A site that mixes exposed hydrocarbon and aromatic rings with charged and polar groups poses a chemical problem: a binder must cover the oily parts without leaving polar atoms stranded away from water. Here that site belongs to a HIT domain-containing protein from the Parcubacteria group, and its partner is a 66-residue minibinder.

Target sequence: MKNAKMRKDNARTPEQLARMRHLGKSIGCFFCNSNYLKVGASSAIRDGRHWYVKRNDYPYQGSVHHYLIASKKHIAKITNVSAPAWKELLETVRWIERKFKIRGESIFVRSGDMRYTGATLDHLHFHFLVGGLKKKTGTLEDNILVTLGHKSNQRPRS

Starting binder: SSEEEESEEEALRFLEKNLKKRGIKNSPKLEEFFLSFFRNAKKKFPNMSPKEKEEFAQIFVKQLQQ

Predicted starting complex, target first:
Amino acid sequence: MKNAKMRKDNARTPEQLARMRHLGKSIGCFFCNSNYLKVGASSAIRDGRHWYVKRNDYPYQGSVHHYLIASKKHIAKITNVSAPAWKELLETVRWIERKFKIRGESIFVRSGDMRYTGATLDHLHFHFLVGGLKKKTGTLEDNILVTLGHKSNQRPRS
Amino acid sequence: SSEEEESEEEALRFLEKNLKKRGIKNSPKLEEFFLSFFRNAKKKFPNMSPKEKEEFAQIFVKQLQQ
Repeated sequence: MKNAKMRKDNARTPEQLARMRHLGKSIGCFFCNSNYLKVGASSAIRDGRHWYVKRNDYPYQGSVHHYLIASKKHIAKITNVSAPAWKELLETVRWIERKFKIRGESIFVRSGDMRYTGATLDHLHFHFLVGGLKKKTGTLEDNILVTLGHKSNQRPRS
Repeated sequence: SSEEEESEEEALRFLEKNLKKRGIKNSPKLEEFFLSFFRNAKKKFPNMSPKEKEEFAQIFVKQLQQ
């Protein structure tokens, strides 16, 4: 949840707090914006029925490939993906692999409440991420690092 | 008009500041993308203060990094 900060010289009122929240929401969703699909090298590379594929303009450090597979509908949880859309997602992954001759990838998604996932947008998008080859003497510093939510002080319950 | 241009120039300065803070390279296409959102926001919030423009740019840049 993003908090817009009001000017320091003004005491917060309910109206000022509401304005801050509305200002944050006024930006809207990048994945729903048609200009996002058209911006330079970041234009969509596949436009399907249920998903589109776009290169990540700001790929994670050390990646060789980084694609975003975004739902056409603004849905936030993977449990809201229809059966036809799930089938198309598999076909889309196969297409990416064939087109770019990819032999191994990591696929992940942040789904649901952003306060838990650390996502910056609640529009469902899968990451398709390819790094380099494993080094024989590699350490954790050689890995691509991805943040998936926030630490808890509690030990795991499972 | 001149007042609208000044408002957009101020917002772009905040965009640049926030991009630099995160090590993101600016570009004319990124500025054009930002301004499409800013102009749309002004329809609902026509008299954004400088502080509100700074907050708008901060939120935009945070959303830029997936």

Every structure and binding verdict here is a prediction from a modelled interface, not a measurement. Each step alters the current lead, the best design so far, and residues are the binder's unless assigned to the target.

## Step 1

Does Lys44Glu/Ile59Val make this a better binder?

Prediction: No, it is about the same. Position 44 in helix 2 has no steady target contact with either charge. In helix 3, Val59 keeps target Ile27 and adds target Gly24. The starting design remains the current lead.

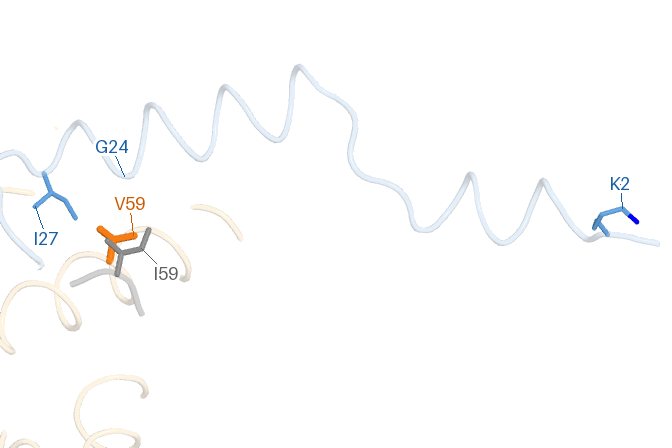
Ile59Val near target Gly24 and Ile27, with the old side chain gray, the new one orange and target residues blue. In every panel, a dashed line is a polar contact in that particular model; the text follows the consensus of the predictions, so the two can differ.

## Step 2

If I introduce Lys29Arg/Ser36Met/Asn47Arg, does binding go down?

Prediction: No, it holds roughly steady. Met36 in helix 2 settles against target Asn35, but both arginines only graze the target, like the residues they replace. None is kept.

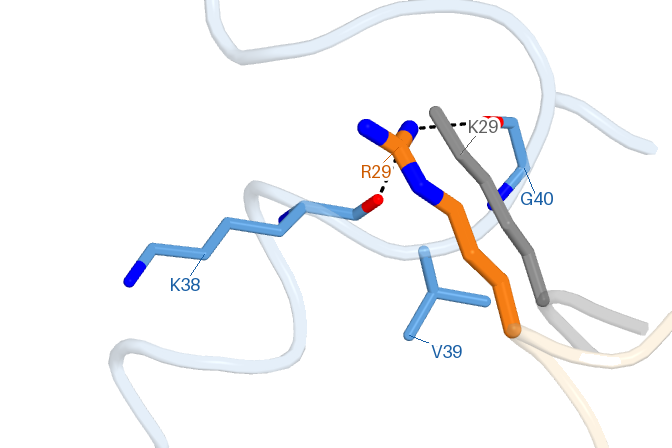
Lys29Arg near target Lys38, Val39 and Gly40.

## Step 3

Is Phe33Leu/Glu52Lys likely to hurt the interaction?

Prediction: No, it probably stays about the same. Leu33 in helix 2 loses target Phe30 and Val39. Reversing the charge at 52 in helix 3 breaks a salt bridge to target Arg19, but Glu55 forms one instead, perhaps compensating. The lead stands.

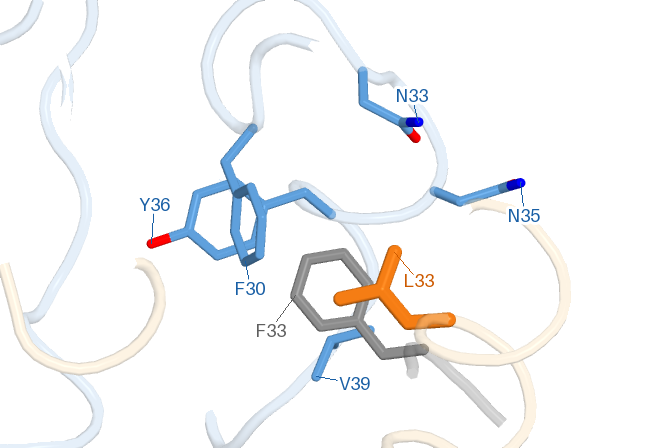
Phe33Leu among target Phe30, Asn35, Tyr36 and Val39.

## Step 4

How does Ile24Leu/Ile59Val alter recognition of the target?

Prediction: Recognition improves, and both substitutions are kept. Loop residue 24 still rests on target Tyr58, to which neighbouring Lys25 gains a backbone hydrogen bond. Val59 again adds target Gly24. A better-seated loop may explain the gain, though neither substitution is tested alone.

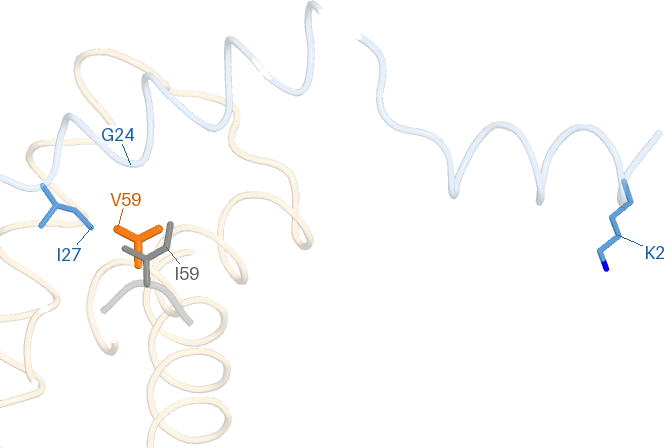
Ile59Val near target Gly24 and Ile27.

## Step 5

Does Leu24Ile/Lys29Asp/Phe45Asn make this a better binder?

Prediction: No, a worse one, so the lead stands. Small, polar Asn45 gives up the loop's ring contacts with target Arg19, His22 and Leu23, and the Lys25 hydrogen bond disappears. Either loss could matter, while position 29 stays peripheral.

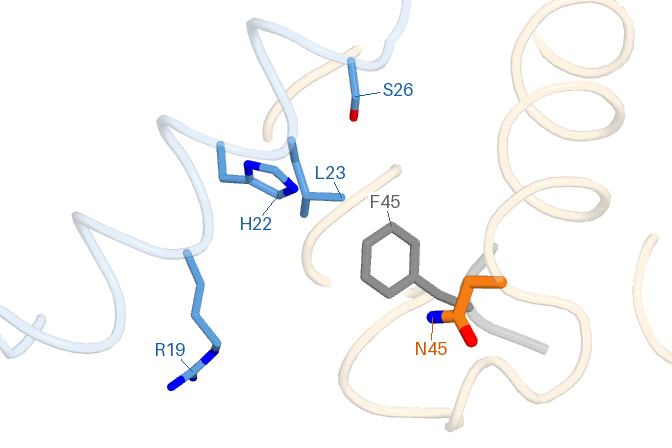
Phe45Asn near target Arg19, His22 and Leu23.

## Step 6

If I introduce Leu30Val/Ala41Ile/Gln63Lys, does binding drop?

Prediction: No, it stays about level, and the lead is unchanged. In helix 2, Val30 retreats from target Val39 while Ile41 reaches target Ser26. In helix 3, Lys63 trades a hydrogen bond to target Gly28 for contact with target Ile27. Gains and losses may cancel.

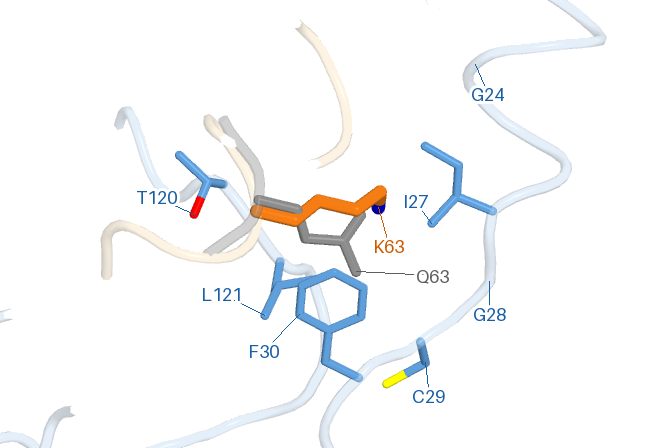
Gln63Lys near target Ile27, Gly28, Phe30 and Leu121.

## Step 7

Could you tell me whether Glu55Phe is likely to hurt the interaction?

Prediction: No, it should help, and it is carried forward. This helix 3 position lies against target Met20 before and after. A phenyl ring probably suits that oily thioether better than a carboxylate, which is costly to pull from water.

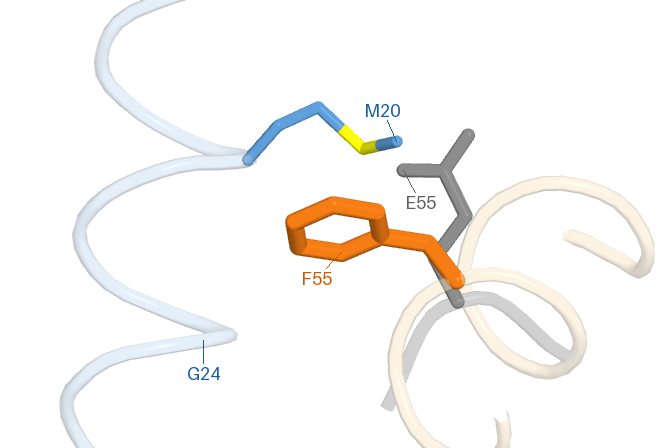
Glu55Phe near target Met20 and Gly24.

## Step 8

How does Phe14Leu/Phe37Ile/Gln66Leu alter recognition?

Prediction: It improves, and all three join the lead. Terminal Leu66 keeps target Phe31 and Leu68 and adds target Leu121, a nonpolar match that may outweigh a lost backbone hydrogen bond to target Arg110. Ile37 in helix 2 retains target Ile27 and Phe30, while position 14 in helix 1 has no steady target contact.

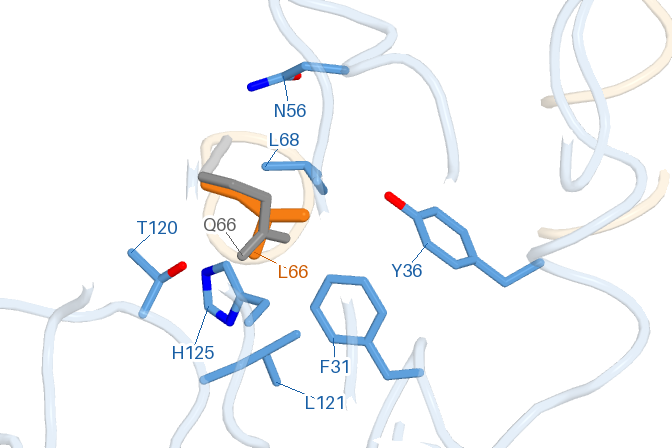
Gln66Leu among target Phe31, Leu68 and Leu121.

## Step 9

Does Lys29Arg make this a better binder?

Prediction: No, it is much the same and is not kept. Arginine preserves the charge and leans more firmly on target Val39, but this contact at the rim seems to add little.

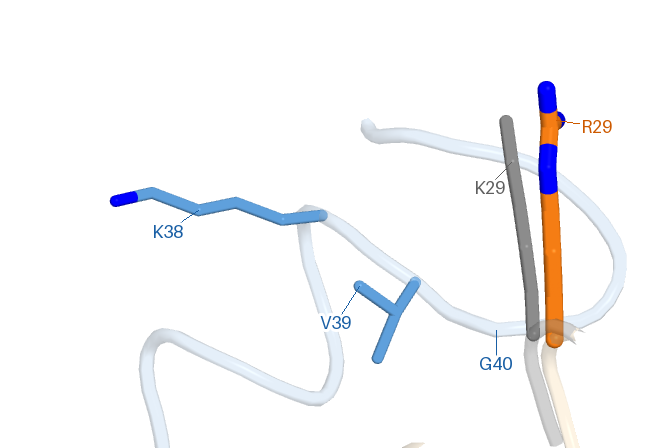
Lys29Arg beside target Lys38, Val39 and Gly40.

## Step 10

If I introduce Phe45Tyr/Met48Tyr/Phe56Tyr, does binding go down?

Prediction: No, it goes up, making this the current lead. In the loop, Tyr45 covers target Ala18, Arg19 and His22, while Tyr48 keeps target Leu23 and adds target Arg19. Tyr56 in helix 3 retains target Leu23 and Ile27. Target His22 also gains contact with Lys44 and a backbone hydrogen bond with Ala41. Together, the tyrosines may suit this partly polar target helix.

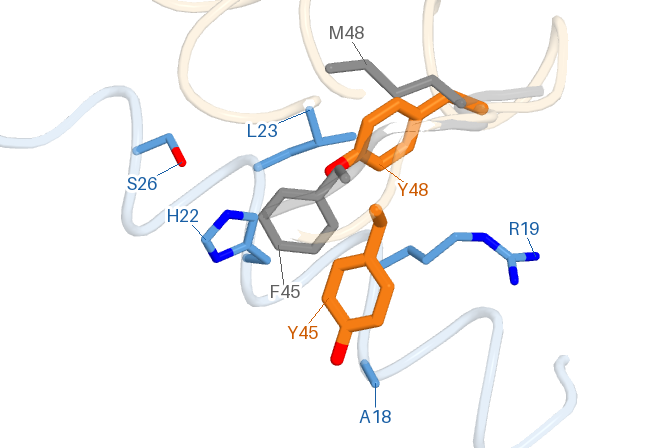
Phe45Tyr/Met48Tyr near target Ala18, Arg19, His22 and Leu23.

## Step 11

Is Lys29Arg/Phe55Met/Tyr56Glu likely to hurt the interaction?

Prediction: Yes, severely, so the lead stands. Met55 still meets target Met20, but Glu56 puts a charge against target Leu23 and Ile27. That mismatch is a plausible cause, especially as Lys29Arg alone changes little in step 9.

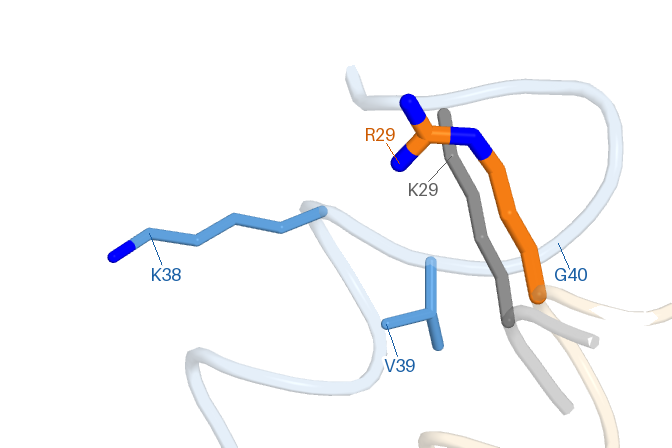
Lys29Arg near target Lys38, Val39 and Gly40.

## Step 12

How does Phe33Tyr/Ile37Lys/Leu66Glu alter recognition?

Prediction: It worsens sharply, and none is kept. Tyr33 loses target Asn33, Asn35 and Tyr36, and Lys37 brings charge beside target Ile27. Glu66 leaves the hydrophobic cluster to hydrogen-bond with target Thr120. The new bonds apparently cannot repay the combined losses.

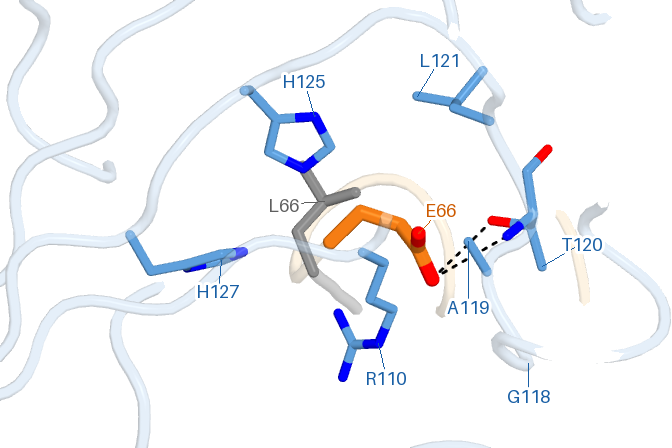
Leu66Glu near target Ala119, Thr120, Leu121 and His127.

## Step 13

Does Phe38Leu/Phe55Leu/Phe60Trp make this a better binder?

Prediction: No, a far worse one, so the lead stands. Leu55 and Trp60 in helix 3 keep their partners and add others, while position 38 in helix 2 still only brushes target Leu23. These contacts do not explain the drop, though Leu30 and Glu52 lose packing elsewhere.

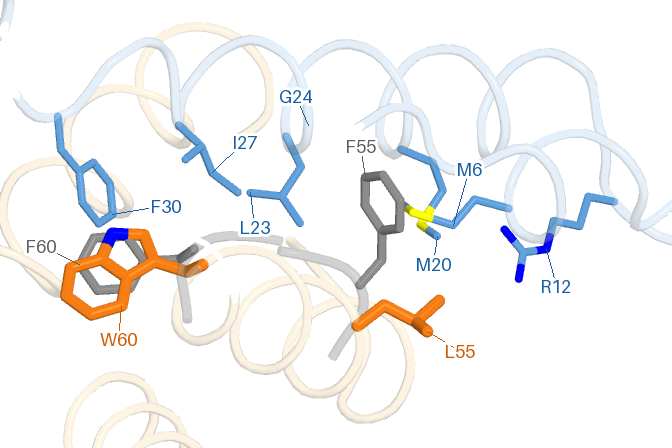
Phe55Leu/Phe60Trp near target Met6, Met20, Ile27 and Phe30.

## Step 14

If I introduce Leu19Lys/Phe38Asn, does binding go down?

Prediction: Yes, it drops steeply, and both are discarded. Neither position has much target contact before or after. Polar replacements in helices 1 and 2 may disturb the binder's own core, which would fit Leu30 and Phe33 slipping off target Val39.

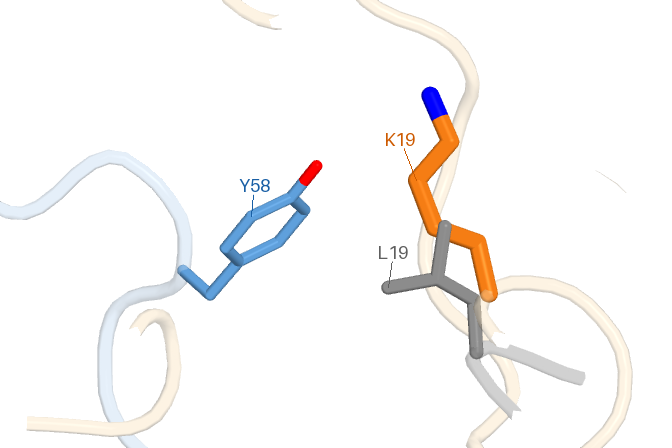
Leu19Lys near target Tyr58.

## Step 15

Could you tell me whether Phe33Leu/Tyr48Lys/Lys51Arg is likely to hurt?

Prediction: Yes, badly, so the lead stands. Leu33 retains only target Tyr36, Lys48 lets go of target Arg19 and Leu23, and Arg51 in helix 3 finds no steady partner. Phe33Leu is tolerated in step 3, so suspicion leans toward position 48, without proof.

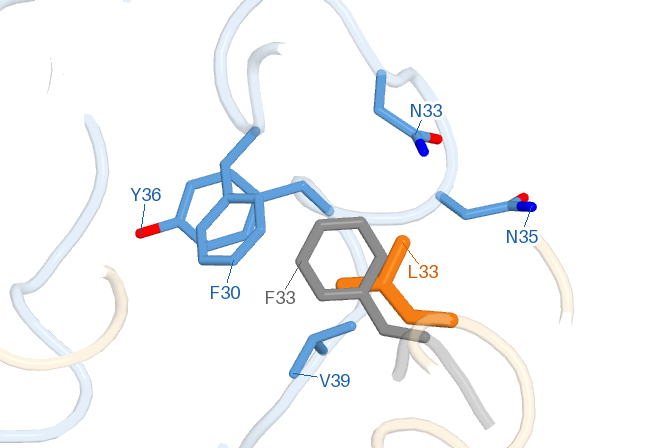
Phe33Leu among target Phe30, Asn35, Tyr36 and Val39.

## Step 16

How does Ala41Leu/Lys44Asp/Glu52Leu alter recognition?

Prediction: It worsens greatly, and none is kept. Positions 41 and 44 both release target His22, and Leu52 cannot form the salt bridge to target Arg19. Tyr45 also loses target Ala18 and Arg19, suggesting a displaced loop.

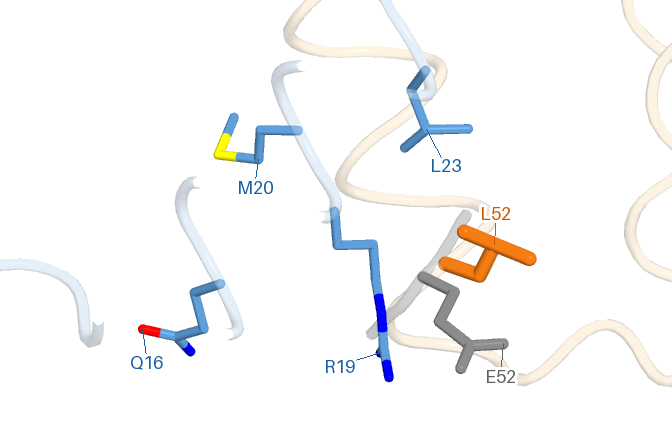
Glu52Leu near target Gln16, Arg19 and Leu23.

## Step 17

Does Ala41Trp make this a better binder?

Prediction: No, a far worse one, and it is discarded. Tryptophan reaches target Leu23 and hydrogen-bonds to target Ser26, but target His22 loses both the backbone bond and its contact with Lys44. Bulk probably prevents a close approach. Isoleucine is tolerated here in step 6, but that lead lacks these contacts.

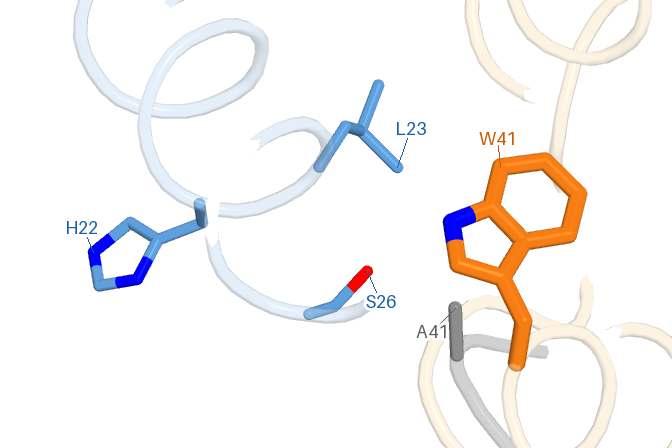
Ala41Trp near target His22, Leu23 and Ser26.

## Step 18

If I introduce Lys25Glu/Tyr45Asp/Glu52Pro, does binding go down?

Prediction: Yes, drastically, so the lead stands. The variant cannot be placed reliably on the target, leaving its contacts unknown. Removing the ring at 45 and the salt-bridging glutamate at 52 could both contribute, and proline may distort helix 3.

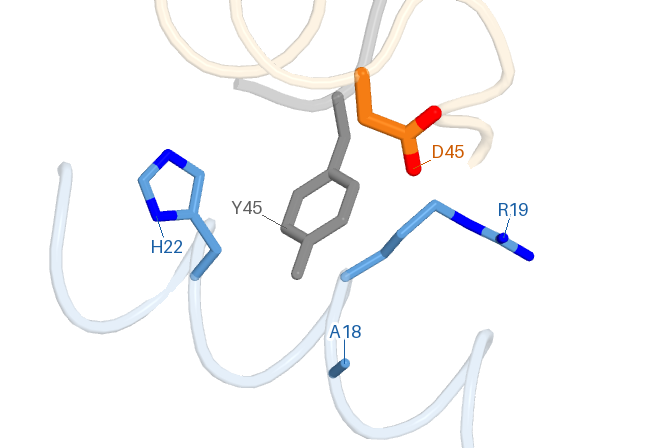
Tyr45Asp, laid onto the earlier design's pose, near target Ala18, Arg19 and His22.

## What this target wants

The best design overall comes from step 10 and carries Phe14Leu/Ile24Leu/Phe37Ile/Phe45Tyr/Met48Tyr/Glu55Phe/Phe56Tyr/Ile59Val/Gln66Leu. It is predicted to bind far better than the start, with a confidently modelled interface.

Final binder: SSEEEESEEEALRLLEKNLKKRGLKNSPKLEEFFLSIFRNAKKKYPNYSPKEKEFYAQVFVKQLQL

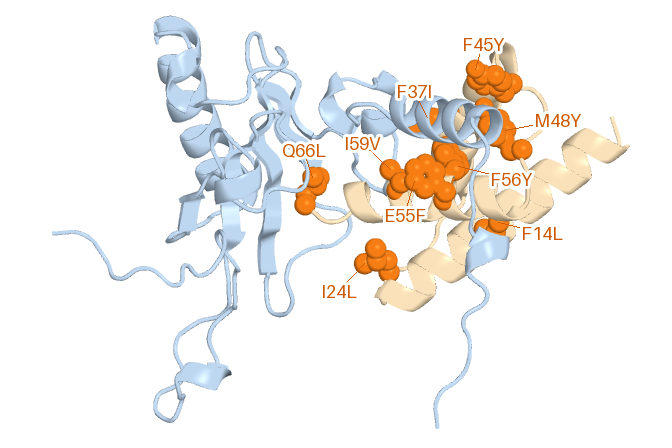
The final complex, with the target pale blue, the binder pale orange and side chains that differ from the start as orange spheres.

The predictions favor aromatic cover along the target helix bearing Arg19, Met20, His22, Leu23 and Ile27. The binder supplies it through Tyr45, Tyr48, Tyr56 and Phe55, the last being the only gain shown in isolation, with aliphatic Ile37 and Val59 alongside. They also favor nonpolar Phe33, Phe60 and Leu64 around target Phe30, and Leu66 against target Phe31, Leu68 and Leu121.

The favored design keeps a small residue at 41 near target His22, Leu24 and the Lys25 backbone bond at target Tyr58, and an acidic partner for target Arg19. The predictions argue against bulk at 41 in this arrangement and, less certainly because the substitutions come in groups, against charges at 37, 45, 48, 56 and 66 or polar residues at 19 and 38.